# Nanobody variants against a Providencia deaminase domain protein

The target was a nucleic acid/nucleotide deaminase domain-containing protein from Providencia.

Target sequence, possibly a single domain: MPYGEGLSQSVIDQRILDGNFNAKGTNYATINYTKDGKNYIDVVRNDLGFLHSEEKLIAKYANKPGITINEIFSERHPCNSCNSLVNKYSPKNTYSFNYNSSGRKDLQHRLNNIKKTC

Starting nanobody, numbered sequentially along the chain: QVQLQESGGGLVQAGGSLRLSCTTSGFIDNTYVMSWFRQAPGEEREFVGAILVLSGRTDYADSVKGRFTISRDNAKNTFYLQMNSLKTEDTAVYYCAARDVLKDPRSEDADYWGQGTQVTVSS

The predicted pose of the binder on its target:
Amino acid sequence: MPYGEGLSQSVIDQRILDGNFNAKGTNYATINYTKDGKNYIDVVRNDLGFLHSEEKLIAKYANKPGITINEIFSERHPCNSCNSLVNKYSPKNTYSFNYNSSGRKDLQHRLNNIKKTC
Amino acid sequence: QVQLQESGGGLVQAGGSLRLSCTTSGFIDNTYVMSWFRQAPGEEREFVGAILVLSGRTDYADSVKGRFTISRDNAKNTFYLQMNSLKTEDTAVYYCAARDVLKDPRSEDADYWGQGTQVTVSS
């Protein structure tokens, strides 16, 4: 998914609100879900050293009465364990950058450009 | 409403092992992280480790890695802290805590705290 399209815009908006334009050690994710016939979005970030953003979203929204998960977006491709987790609970999983040093550099480049326009 | 109770504390010689239990009065579901903290007299409370209920994945403070292990009873009412190769600096009151996954698992901002159990490691 191109960064700035679809759910990824919600992540960009949250990074601006947080003042966080550093790709190192941070990953943001967003969920789109339906509750009581209405559509919602929630955006989270990882905790350094432990909880992945995808784990937080799955823990909060999976198997909840009246909630249907529609899509999870993560800035970087989930690691193998997180990828298995999101595929288990979400029908559509998207990302913008690879989980490697090149993907982190590409994310950082995009965030630097976003920061200049603030 | 959830209540947490630690047990299994006591006196142990350095190099020994001890297993603490954290028993819950209510169901702890996948939205929680269970954590262990410890506090020596006159010190700040220190993060020991955590377990994500959803997956069983764990994380530990550097000072205890390789010596301490967190696990969960399949009945889901009890969490354990297995402490091996104990040192005198491990002497503290040990607390279990539960918090929503959206909270920082290493902070003292938890939804529920136990009352603590004393662990004393003698030389």

All structures and changes in binding described here were computed, and none was measured in the laboratory.

## Round 1

The first replacement was Leu52 to Arg, in the binder's CDR2, where the leucine rested against target Leu51 and Glu55. Predicted binding was weaker, so the starting design remained the parent, the basis for the next variant. The arginine variant could not be placed reliably on the target. A long, charged side chain may have fitted poorly beside Leu51, despite the acidic Glu55 nearby.

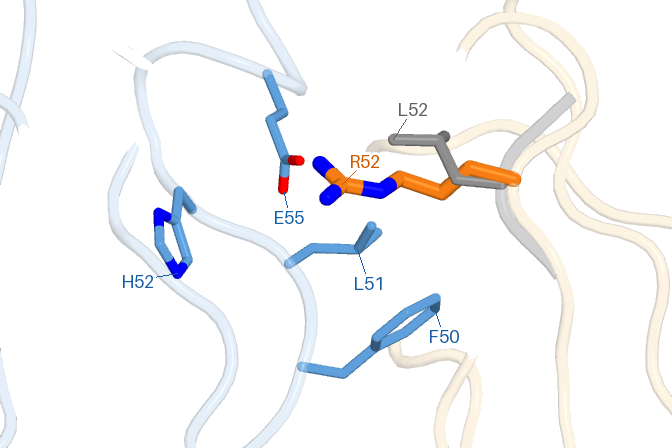
Leu52 to Arg overlaid on the parent's pose, with the old side chain gray, the new one orange, and target Phe50, Leu51, His52 and Glu55 blue. Each close-up shows one of several predicted models, with close polar atoms joined by dashes; the text counts only contacts that most of the models share.

## Round 2

Binder Asp59, a CDR2 residue lying against target Phe50, was changed to Met. The result was a predicted gain, and this variant became the parent. Methionine kept the Phe50 contact, while binder Arg106 gained a hydrogen bond to the backbone of target Leu48. Either that bond or a less polar neighbor for the aromatic ring could have helped.

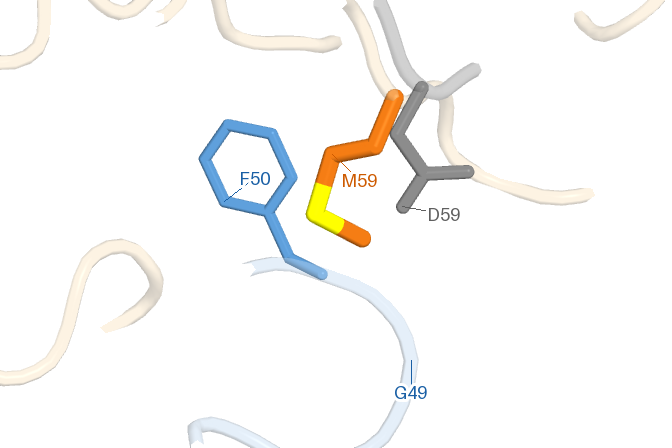
Asp59 to Met, with target Gly49 and Phe50.

## Round 3

In CDR1, Thr31 to Ser removed a methyl group from a binder residue that leaned on target Lys60. Predicted binding was greatly improved, and Ser31 was carried forward. Serine only grazed target Ala59, Lys60 and Lys64. Binder Arg57 gained contact with target Leu51 but lost its hydrogen bond to the Phe50 backbone. The smaller residue may have eased crowding, though the contacts alone did not explain so large a gain.

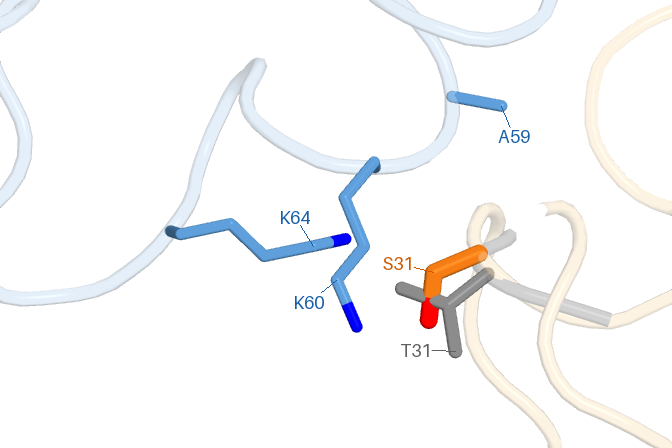
Thr31 to Ser, near target Ala59, Lys60 and Lys64.

## Round 4

Asp100, in the binder's CDR3, lay against target Lys60 and formed a salt bridge with it. With Asp100 to Trp, the design scored far below the parent and was set aside. Tryptophan still touched Lys60 but could not pair with its charge, and among other rearrangements binder Arg57 stopped packing against target Phe50 and Leu51. Both the missing charge and the added bulk probably contributed.

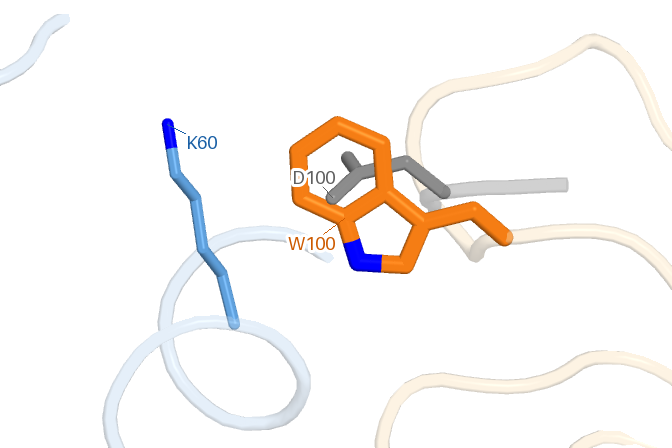
Asp100 to Trp, beside target Lys60.

## Round 5

This round combined Asn30 to Trp and Ser31 to Met in CDR1 with Arg57 to Phe in CDR2. Asn30 and Ser31 had brushed target Ala59 and Lys64, with Ser31 also near Lys60. Arg57 had lain across target Phe50, Leu51 and Glu55, forming a salt bridge with the glutamate.

A large predicted loss followed, and the parent was kept. Modeling gave no dependable binding arrangement. Crowding in CDR1 and removal of the salt bridge were both plausible causes, but their effects could not be separated.

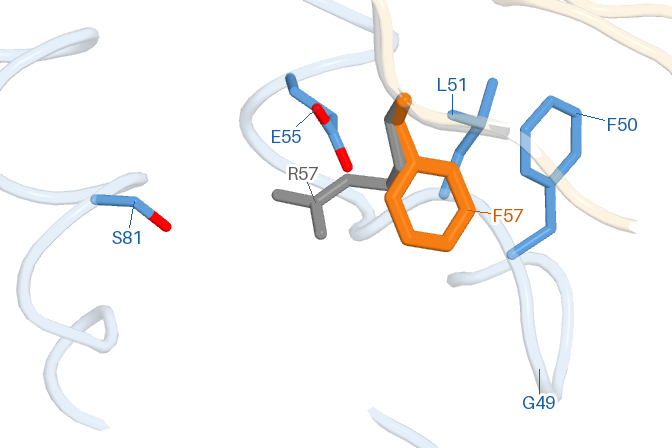
Arg57 to Phe, superimposed on the parent's pose, with target Gly49, Phe50, Leu51, Glu55 and Ser81.

## Round 6

Asn30 to Asp put a negative charge on a CDR1 residue at the fringe of target Ala59 and Lys64. Predicted binding was essentially unchanged, and the parent kept Asn30. Aspartate made the same faint contacts, while binder Leu54 lost touch with target Leu85. No salt bridge to Lys64 appeared, suggesting that the position was too peripheral for the charge to matter.

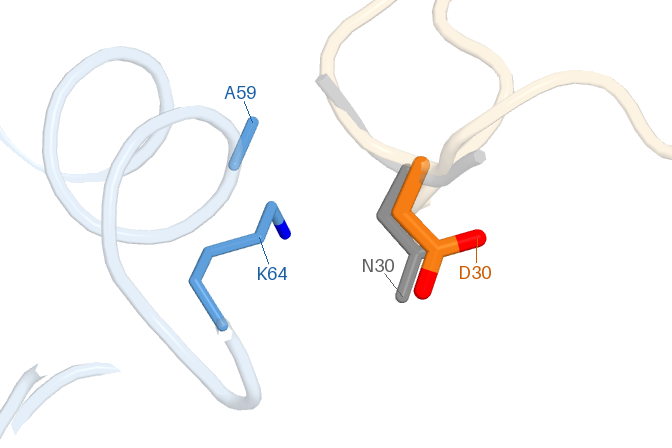
Asn30 to Asp, with target Ala59 and Lys64.

## Round 7

Ala50 to Tyr and Arg57 to Ile in CDR2 came together with Leu102 to Lys in CDR3. Binder Ala50 had touched target Phe50, Arg57 had spanned target Phe50, Leu51 and Glu55, and Leu102 had met target Lys56 and Lys60.

The variant was predicted to bind far more weakly and was dropped. Its position on the target was uncertain. Tyrosine may have crowded Phe50, isoleucine could not form the Glu55 salt bridge, and lysine may have been repelled by the target's lysines, but no single cause could be assigned.

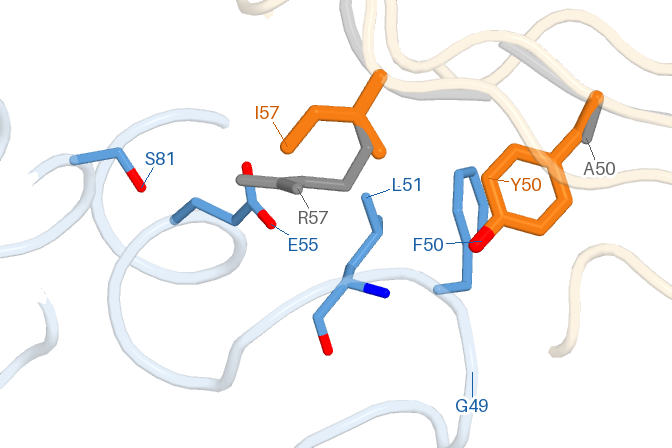
Arg57 to Ile and Ala50 to Tyr, overlaid on the parent's pose, with target Gly49, Phe50, Leu51, Glu55 and Ser81.

## Round 8

The replacements were Val33 to Met in CDR1, with Arg57 to His and Met59 to Gln in CDR2. All three old residues touched target Phe50, and Arg57 also met Leu51 and paired with Glu55. Predicted binding was reduced, so none was retained.

The new residues all still reached Phe50. His57 also touched target Leu51 and hydrogen-bonded to Glu55, while Gln59 hydrogen-bonded to the backbone of target Gly49. These contacts offered no clear explanation for the loss.

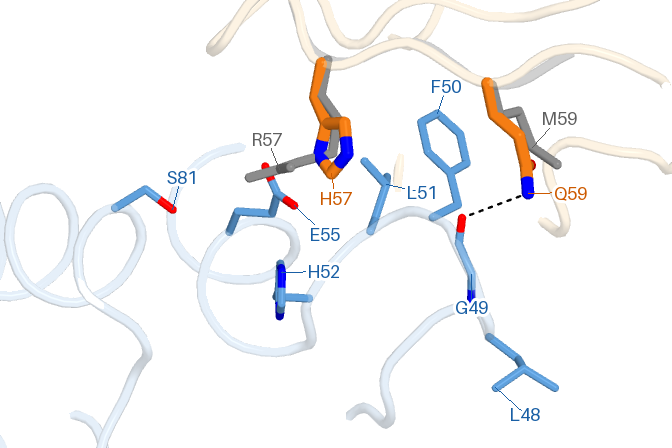
Arg57 to His and Met59 to Gln, among target residues including Gly49, Phe50, Leu51 and Glu55.

## Round 9

Arg57 to His was next made alone, replacing the binder side chain that covered target Phe50 and Leu51 and formed the Glu55 salt bridge. The variant scored about level with the parent, which stayed in place. Histidine gave up that packing but hydrogen-bonded to Glu55, so a polar bond apparently sufficed. By inference, the loss in round 8 involved Met33, Gln59 or the combination of replacements.

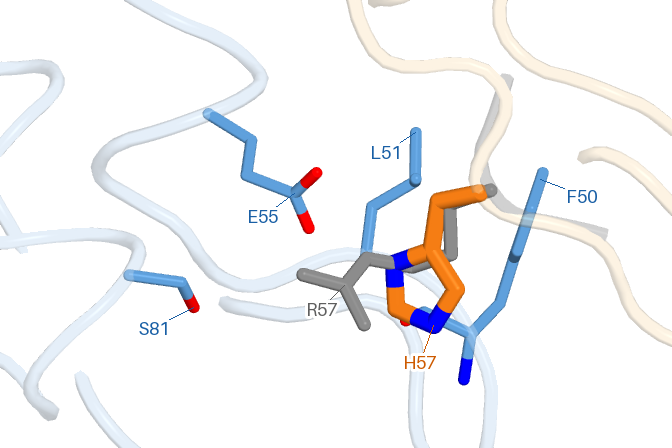
Arg57 to His, with target Phe50, Leu51, Glu55 and Ser81.

## Round 10

Leu54 to Met and Met59 to Asp in CDR2 were joined by Leu102 to Met in CDR3. Leu54 had contacted target Ile58, Ala59 and Leu85, Met59 had adjoined target Phe50, and Leu102 had rested on target Lys56 and Lys60. This combination was predicted to bind more tightly and became the parent.

Met54 kept target Ile58 and Ala59 but not Leu85, and the restored Asp59 still met Phe50. Met102 now reached target Val44 and Leu57 along with Lys60. Flexible, unbranched methionine may have fitted these nonpolar surfaces better, although no replacement was isolated.

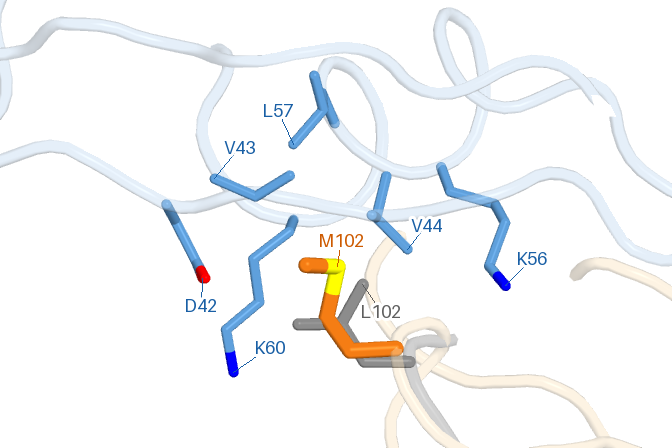
Leu102 to Met, with target Asp42, Val43, Val44, Lys56, Leu57 and Lys60.

## Round 11

Leu52 to Ala, at a CDR2 position touching target Leu51, was combined with Met54 to Leu and Met102 to Leu. Met54 had covered target Ile58 and Ala59, and Met102 target Val44, Leu57 and Lys60. The variant scored below the parent and was not kept.

Ala52 still touched Leu51, Leu54 regained target Leu85, and Leu102 traded target Leu57 for Lys56. Target Glu55 gained a hydrogen bond from binder Ser55 but lost packing from binder Arg57. The loss could have reflected the smaller residue at 52, the removal of the methionines, or both.

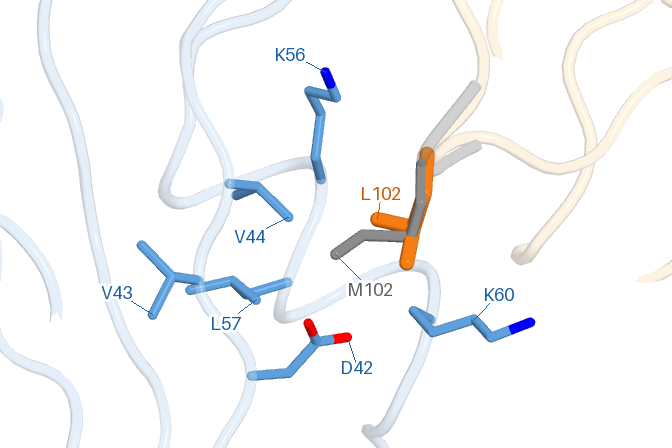
Met102 to Leu, with target Asp42, Val43, Val44, Lys56, Leu57 and Lys60.

## Round 12

Asp104 to Ser altered a CDR3 residue that had no persistent contact with the target in the parent. Predicted binding was much weaker, and Asp104 stayed. Serine just skimmed target Asp47. Among other shifts, binder Arg57 lost target Leu51 and binder Val101 lost target Lys60. The direct contacts did not account for the size of the loss, but aspartate may have helped hold the loop in shape.

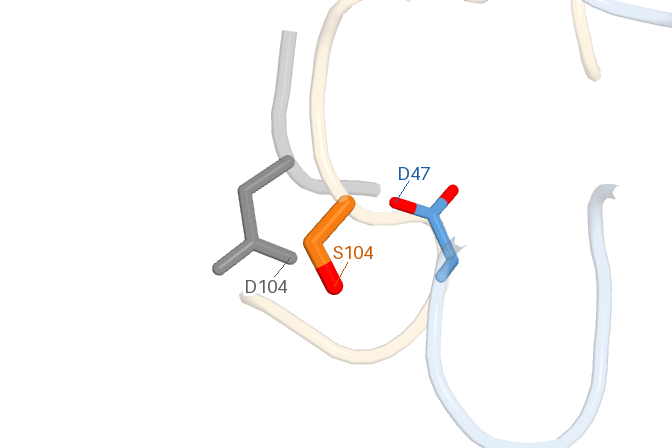
Asp104 to Ser, near target Asp47.

## Round 13

Met54 to Leu and Met102 to Leu were this time combined with Pro105 to Ser in CDR3. The proline had sat against target Asp47 and Phe50, Met54 against Ile58 and Ala59, and Met102 against Val44, Leu57 and Lys60. The outcome was a large predicted loss, leaving the parent as it was.

Ser105 kept Phe50 and hydrogen-bonded to Asp47 through its backbone and side chain. Leu54 added target Leu85, but Leu102 touched only Lys60. Poorer packing at 102 may have outweighed the new bonds, though serine's own effect was not isolated.

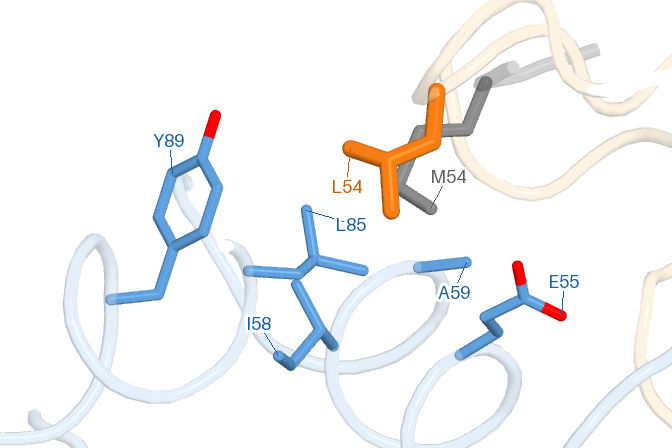
Met54 to Leu, with target Glu55, Ile58, Ala59, Leu85 and Tyr89.

## Round 14

Pro105 to Glu changed only the binder proline that lay against target Asp47 and Phe50. Predicted binding was about the same, and the parent kept Pro105. Glutamate preserved both contacts, and its backbone hydrogen-bonded to Asp47, although the two negative charges sat close together. A new salt bridge from binder Arg99 to Asp47 may have offset that repulsion. Proline's rigid ring therefore seemed dispensable.

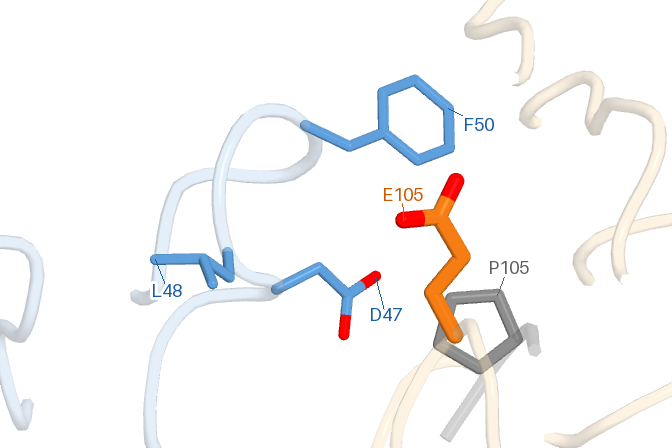
Pro105 to Glu, with target Asp47, Leu48 and Phe50.

## Round 15

Ser31 to Trp enlarged the CDR1 residue that lightly touched target Ala59, Lys60 and Lys64. The variant scored far below the parent and was discarded. Tryptophan settled against target Ile58 and Ala59, and the binder shifted position. Binder Leu52 gained contacts, but binder Ala50 lost target Phe50, Met54 lost target Ala59, and Arg57 lost target Leu51. Together with round 3, this suggested little room at position 31.

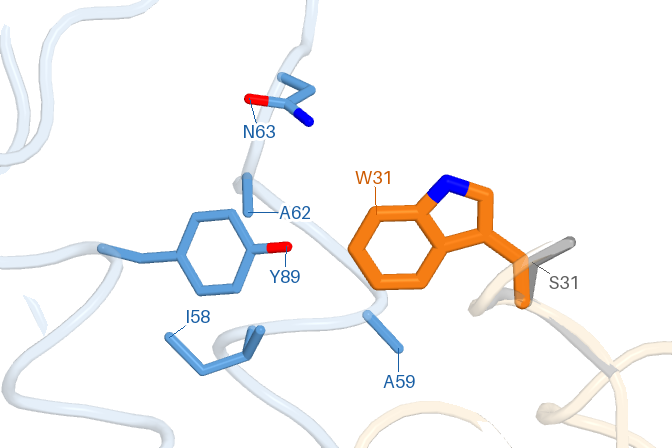
Ser31 to Trp, with the parent overlaid on the new pose, beside target Ile58, Ala59, Ala62, Asn63 and Tyr89.

## The best design and what the target favors

The best design came from round 10: QVQLQESGGGLVQAGGSLRLSCTTSGFIDNSYVMSWFRQAPGEEREFVGAILVMSGRTDYADSVKGRFTISRDNAKNTFYLQMNSLKTEDTAVYYCAARDVMKDPRSEDADYWGQGTQVTVSS

It differed from the start by Thr31 to Ser, Leu54 to Met and Leu102 to Met. Its predicted binding was far stronger than the start's, and its interface was modeled with confidence.

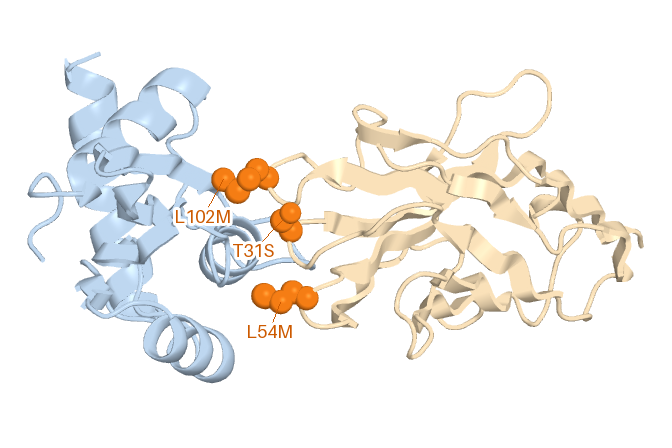
The final complex, with the target pale blue, the binder pale orange, and side chains that differ from the start as orange spheres.

The predictions favored surrounding target Phe50 with binder Val33, Ala50, Arg57, Asp59 and Pro105, with Leu52 against target Leu51. Position 57 appeared to need a polar partner for target Glu55, either Arg or His. Position 105 tolerated Glu. At 59, Met scored above Asp when compared alone, although the best design carried Asp.

Along the target helix from Glu55 to Lys60, the predictions favored a small residue at binder position 31, acidic Asp100 opposite Lys60, and nonpolar side chains at 54, 101 and 102. Methionine at 54 and 102 was supported only in combinations.

The replacements to avoid, by these predictions, were Trp at 31 or 100, Arg at 52, and Ser at 104, where aspartate mattered even without a steady target contact.